Side-chain choices in a minibinder for the LexA repressor

The target is the LexA repressor of Shewanella denitrificans.

Target sequence: MRPLTPRQTEILELIKRNIADTGMPPTRAEIATRLGFKSANAAEEHLKALAKKGCIEIMPGTSRGIRLTQEDAEVELGLPLIGQVAAGEPILAQEHVEQYFQVDPHMFKPAANFLLRVRGDSMKNIGILEGDLLAVHKMQEAKNGQVVVARVEDDVTVKRFEKKGNVIYLHAENEDYAPIKVDLTCQSLTIEGLAVGVIRNGAWL

Starting binder sequence: SELDKMFKKIDKFFERLGKEAKKATKKEKKGLGYIMIYGSWEDENGNIYYQIILFDPKGNYAVFQVTEEKAGVKLQKRIEKKSEEMKAKQ

Backbone model:
Amino acid sequence: MRPLTPRQTEILELIKRNIADTGMPPTRAEIATRLGFKSANAAEEHLKALAKKGCIEIMPGTSRGIRLTQEDAEVELGLPLIGQVAAGEPILAQEHVEQYFQVDPHMFKPAANFLLRVRGDSMKNIGILEGDLLAVHKMQEAKNGQVVVARVEDDVTVKRFEKKGNVIYLHAENEDYAPIKVDLTCQSLTIEGLAVGVIRNGAWL
Amino acid sequence: SELDKMFKKIDKFFERLGKEAKKATKKEKKGLGYIMIYGSWEDENGNIYYQIILFDPKGNYAVFQVTEEKAGVKLQKRIEKKSEEMKAKQ
């Protein structure tokens, strides 16, 4: 396969992302709008080039006729496992991805977007254990009582969310841990997503 | 009770897995074990459900669903107990 241009890579990633997020490919108009093409024809030229390179198939007669090829669908990587997160960078930045796991995101509700490896036992009383892969639905807002992935001063943690005015309490589900108090008037907090489940490998050997 | 029925279902899952372990070659034994997926969701009425899915190496599965978080944790503890018992037999 010939190397993709930076622009073709953007389009292919948008197609993969849209299928992963919605179960459907984007339309040409959606691609043009989201990537800032001046016309649908300019987007179409790039799509034809991707098809010639074997990255996609374009089915005529339907607005959502873009499909990953069987090879790309089989290489479709599943959920990214996020490792070390660089300060100030989005959690899903490509350099944070350690590997991918072939798991159906829709086994979780809402669908998972990424995985984190659980370190420590602060959430053990609700069945989130050291070494689990935590499935996370990317989301920027949380409701009281939800289990969230939060970034506090660049440290990523899993806790139960409670907001009281300008103060957020991040509660452990373990009696040995005190809540993390975040005063939004002087500290930063980012909600990275909703914890929607865990994957645990119970290998015997 | 419903929880007791689920414990029996867990026990049967591991009993079948143990029988497959006895038949496995040395190469197949490196892949033995289970995968657990544990998750929760909220329905349109605000009710919360907790689900466990167990997969064996052949892709057979068992599904468990409860409405209390503590019940879900009890099911996980049973799974860990049976897993440890099976490890000890190997």

All structures and binding effects described here are predicted by computation, and none has been measured.

Problem 1. With the starting binder as the working design, what does W41Y+M86A do?

Solution. Predicted affinity is about the same, so the working design stays. Binder Trp41, on the first strand, touches target Lys109; tyrosine also reaches target Met107 and Phe108 and hydrogen-bonds to the Met107 backbone. On the binder's third helix, Ala86 still meets target Trp204. The added contacts bring no net gain, perhaps because others are lost, including binder Gln76's hydrogen bond to target Gly127.

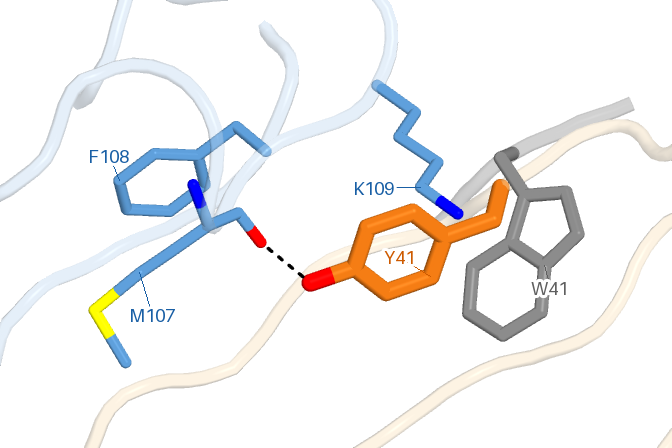
W41Y is shown with the old side chain gray, the new one orange, and target Met107, Phe108 and Lys109 blue. Throughout, dashed lines are the polar contacts of just the one model drawn; only those that persist from model to model count as bonds in the text.

Problem 2. How does M36F+G39I+M86Y compare with the working design?

Solution. It is predicted to bind more weakly and is dropped. On the binder's first strand, Phe36 keeps the backbone pairing with target Arg200 and adds target Val198, while Ile39 reaches target Phe108. Binder Tyr86 stays against target Trp204, but binder Phe55 loses target Met107. Bulkier side chains may disturb the fit, though no single mutation can be blamed.

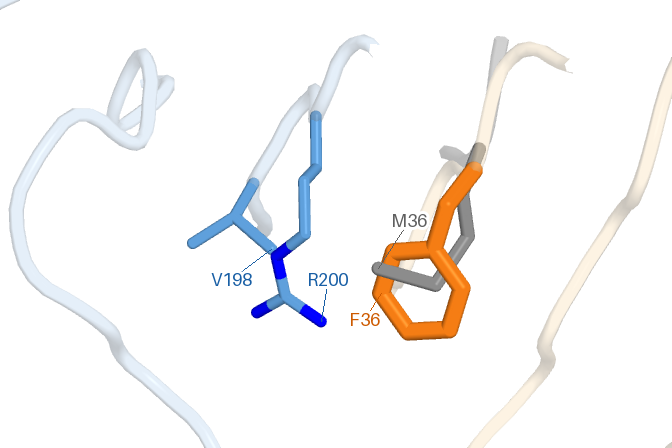
M36F is shown with target Val198 and Arg200.

Problem 3. What is the effect of M36W+W41Y+Q90R?

Solution. The combination is expected to reduce affinity greatly and is set aside. Binder Trp36 and Tyr41 keep their predecessors' contacts, and the terminal Arg90 gains hydrogen bonds to the backbone of target Trp204 and Leu205. However, the backbone bond between binder Ser40 and target Val196 disappears. A large ring at binder position 36 may keep the paired strands from settling together.

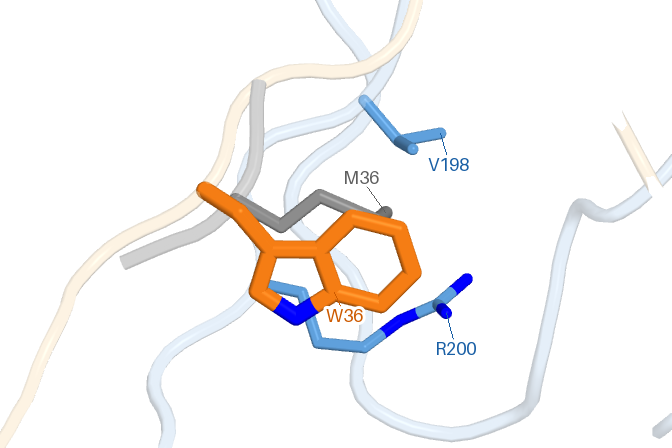
M36W is shown with target Val198 and Arg200.

Problem 4. How does the working design respond to G39Q+K87R?

Solution. Expected affinity hardly moves, and neither mutation is kept. Binder Gly39 only grazes target Val196 and Gly197, whereas glutamine lies against target Phe108 and hydrogen-bonds to the target Met107 backbone. Binder Arg87 touches target Trp204 as lysine does. Losing the backbone bond between binder Ser40 and target Val196 may offset the gain.

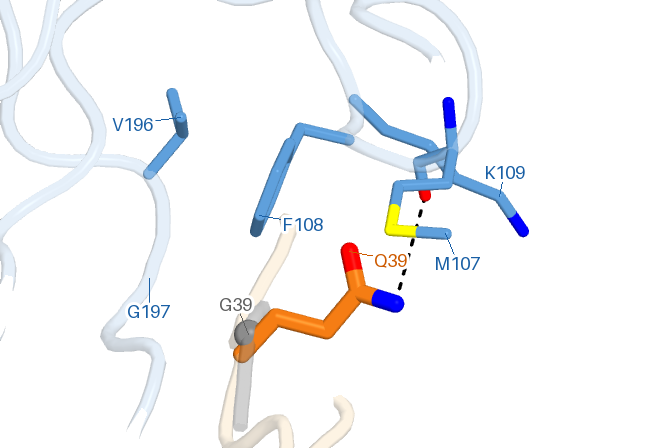
G39Q is shown with target Met107, Phe108, Lys109, Val196 and Gly197.

Problem 5. What happens with M36W+I37V?

Solution. This variant is predicted to bind much more weakly and is dropped. Binder Trp36 still pairs with target Arg200, while the shorter Val37 keeps target Phe108 but loses target Met107. Both trials containing M36W fare very poorly, which casts suspicion on the tryptophan, although neither tests it alone.

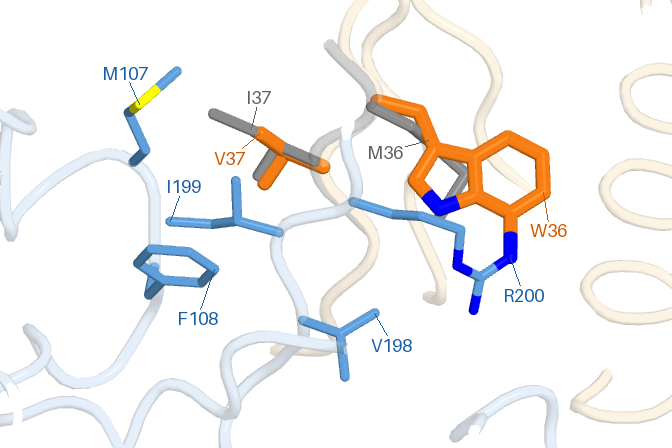
I37V and M36W are shown with target Met107, Phe108, Val198, Ile199 and Arg200.

Problem 6. What does K58E+K89A+Q90N do?

Solution. Predicted binding is essentially unchanged, and the working design stands. Binder positions 58, in a loop, and 89, on the third helix, have no lasting target contact before or after. Binder Asn90 gives up glutamine's contact with target Trp204, suggesting that this contact contributes little.

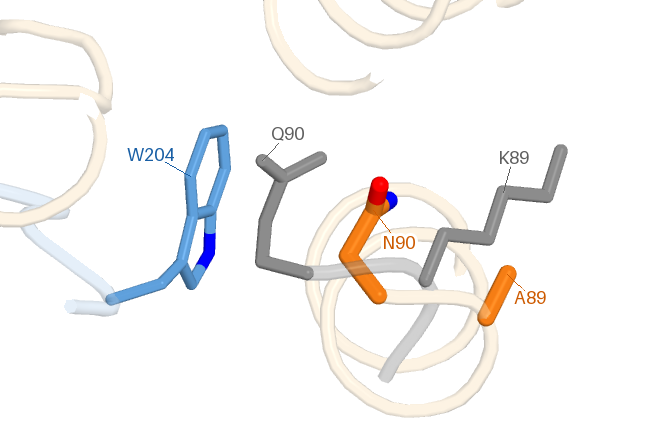
Q90N and K89A are shown with target Trp204.

Problem 7. How does K29R+G39K compare with the working design?

Solution. It is predicted to bind more tightly and becomes the working design. On the binder's second helix, Arg29 rests against target Leu205, which lysine only brushes. Binder Lys39 meets target Phe108 and hydrogen-bonds to the target Met107 backbone, a role suited to a long hydrocarbon chain tipped with an amine. Gln39 makes the same contacts without a gain in trial 4, so the difference may lie in Arg29, or in binder Ser40 keeping its backbone bond here.

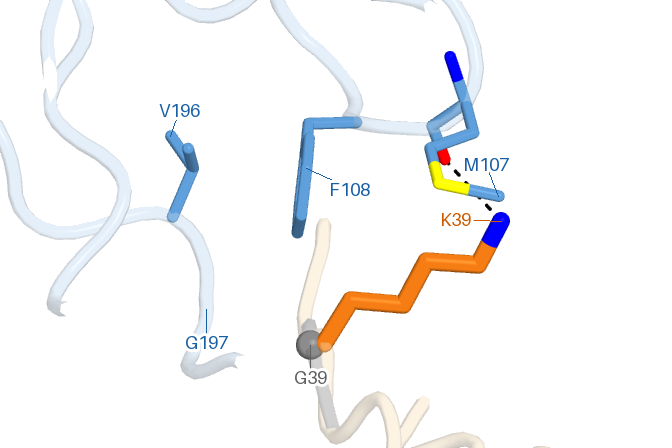
G39K is shown with target Met107, Phe108, Val196 and Gly197.

Problem 8. What follows from F14L+R29M+W41Q?

Solution. These mutations are expected to reduce affinity and are not kept. On the binder's first helix, Leu14 nearly loses the contact phenylalanine makes with target Trp204, and binder Met29 likewise withdraws from target Leu205. Binder Gln41 still touches target Lys109, but neighboring Ser40 loses its backbone bond to target Val196. Loosening at both ends of the interface is a plausible cause.

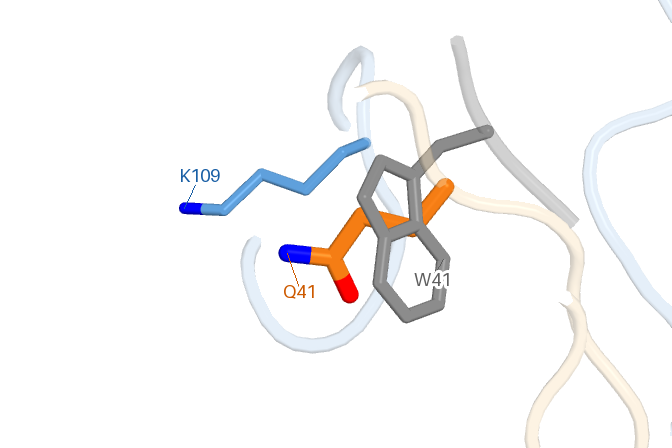
W41Q is shown with target Lys109.

Problem 9. What is the effect of K39M+S40L+E69W?

Solution. Much weaker binding is predicted, so the working design stays. Binder Met39 lies against target Met107 and Phe108 but cannot donate lysine's hydrogen bond. Binder Leu40 keeps the backbone bond to target Val196 without adding packing. On the third helix, binder Trp69 still touches target Ile126 but forfeits glutamate's salt bridge to target Arg160. The trial cannot separate the cost of lost polar contacts from that of added bulk.

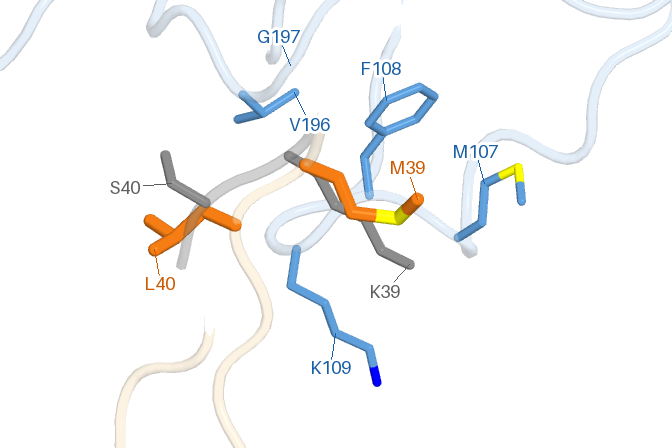
K39M and S40L are shown with target Met107, Phe108, Lys109, Val196 and Gly197.

Problem 10. What happens with L32I+S40W?

Solution. The pair is expected to enhance affinity and joins the working design. Binder Ile32, in a loop, reproduces leucine's packing and backbone bond with target Trp204. Binder Trp40 retains serine's backbone pairing, spreads across target Ile128, Ala195, Val196 and Gly197, and hydrogen-bonds to the Ala195 backbone. A broad ring covering this largely nonpolar patch is the likelier source of the gain, though the mutations are not tested separately.

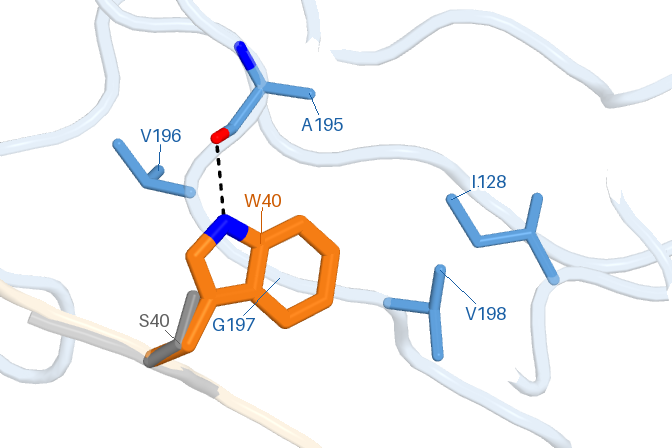
S40W is shown with target Ile128, Ala195, Val196, Gly197 and Val198.

Problem 11. How does the working design respond to K39M+E69I+M86Y?

Solution. Predicted affinity stays about level, and nothing is carried forward. Binder Met39 and Ile69 keep their packing but lose, respectively, the hydrogen bond to target Met107 and the salt bridge to target Arg160. New hydrogen bonds from binder Tyr86 to target Trp204 and from binder Tyr38 to target Ile126 may compensate. The lost bonds thus look replaceable, pointing toward S40L or E69W as the trouble in trial 9, although the working design has since changed.

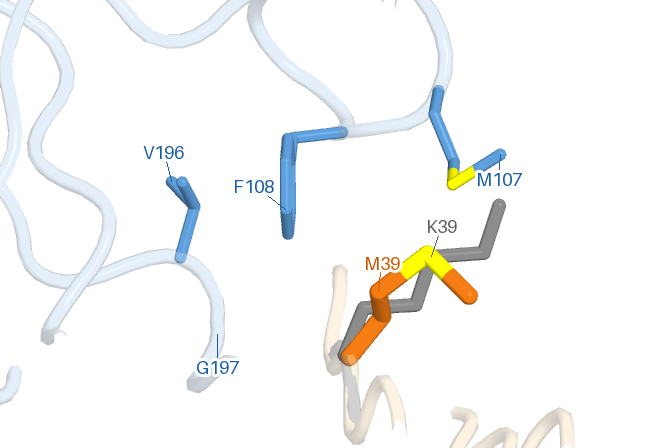
K39M is shown with target Met107, Phe108, Val196 and Gly197.

Problem 12. What does W40R+W41Y+Q76M do?

Solution. It is expected to reduce affinity sharply and is discarded. Binder Arg40 loses tryptophan's packing and hydrogen bonds and brings a positive charge near target Arg160. Binder Met76 still touches target Gly127 but lacks glutamine's hydrogen bonds to that residue and target Arg200. Binder Tyr41 keeps target Lys109 and is tolerated in trial 1, so the other mutations are the likelier causes.

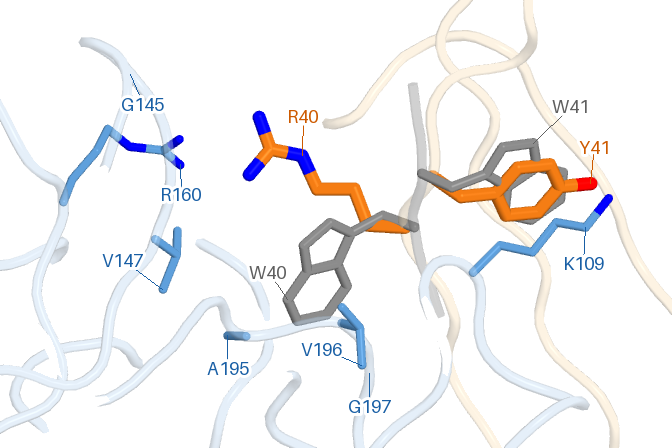
W40R and W41Y are shown with target Lys109, Gly145, Val147, Arg160, Ala195, Val196 and Gly197.

Problem 13. What follows from V73N+E80W?

Solution. The variant is predicted to bind about as tightly as the working design, which stays. On the binder's third helix, Asn73 meets target Ile126 as valine does, while Trp80 trades a salt bridge with target Arg200 for contact with target Leu129. That nonpolar contact may balance the loss of the bridge and of binder Gln76's hydrogen bonds.

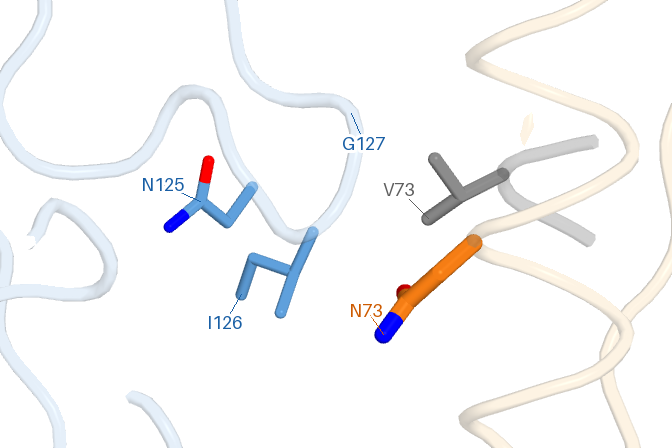
V73N is shown with target Asn125, Ile126 and Gly127.

Problem 14. What is the effect of I37V+E80M+S83F?

Solution. The set is expected to enhance affinity slightly and enters the working design. Binder Val37 keeps both target Met107 and Phe108 this time, and binder Met80 exchanges the salt bridge to target Arg200 for packing against target Leu129. Binder Ser83 only skims the target, whereas Phe83 covers target Gly202, Ala203 and Trp204. This added packing from the third helix may explain the small gain.

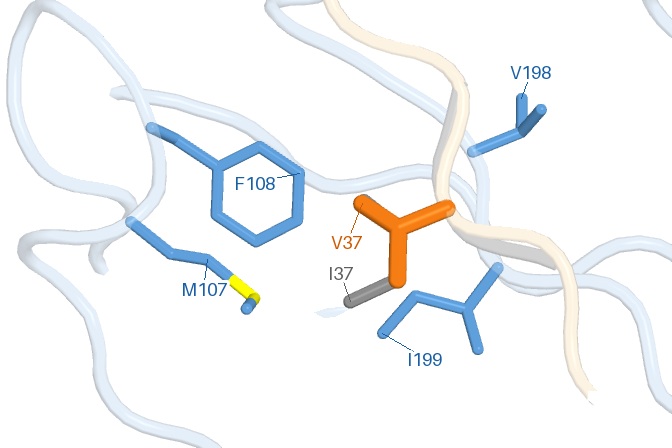
I37V is shown with target Met107, Phe108, Val198 and Ile199.

Problem 15. How does F7M+N47K+I48M compare with the working design?

Solution. No appreciable change in affinity is predicted, and the mutations are left out. Binder position 7, on the first helix, and positions 47 and 48, on the second strand, make no persistent target contact in either version, which probably explains the indifference.

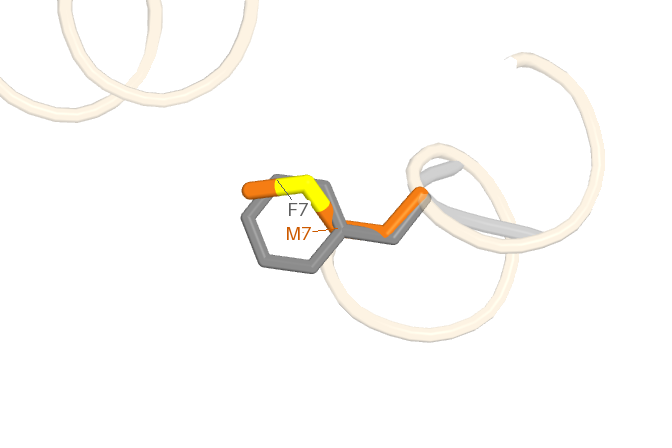
F7M is shown with no target residue close enough to draw.

The best design overall carries K29R+L32I+I37V+G39K+S40W+E80M+S83F. It is predicted to bind far more tightly than the starting binder, with a confidently modelled interface.

Final binder sequence: SELDKMFKKIDKFFERLGKEAKKATKKERKGIGYIMVYKWWEDENGNIYYQIILFDPKGNYAVFQVTEEKAGVKLQKRIMKKFEEMKAKQ

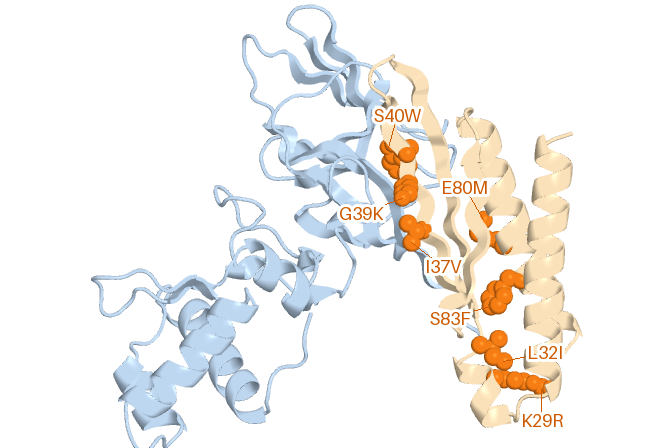
The final complex is shown with the target pale blue, the binder pale orange, and side chains that differ from the start as orange spheres.

The predictions favor a binder strand that pairs with the target's backbone, joining binder positions 34, 36, 38 and 40 to target Gly202, Arg200, Val198 and Val196. Along that strand they favor tryptophan at 40 for the patch around target Ala195, methionine at 36, and isoleucine or valine at 37. A long side chain at binder position 39 reaches target Met107 and Phe108; the best design uses lysine, though methionine can be tolerated.

Around target Trp204, the favored binder offers a branched aliphatic residue at 32, arginine at 29 and phenylalanine at 83. Binder position 80 can be nonpolar, facing target Leu129, and the salt bridges from binder positions 69 and 80 appear exchangeable for other contacts.

The predictions disfavor binders with aromatic residues at 36, leucine or arginine at 40, tryptophan at 69, or thinner packing around target Trp204 and Leu205. Because every trial combines mutations, each of these preferences remains an inference.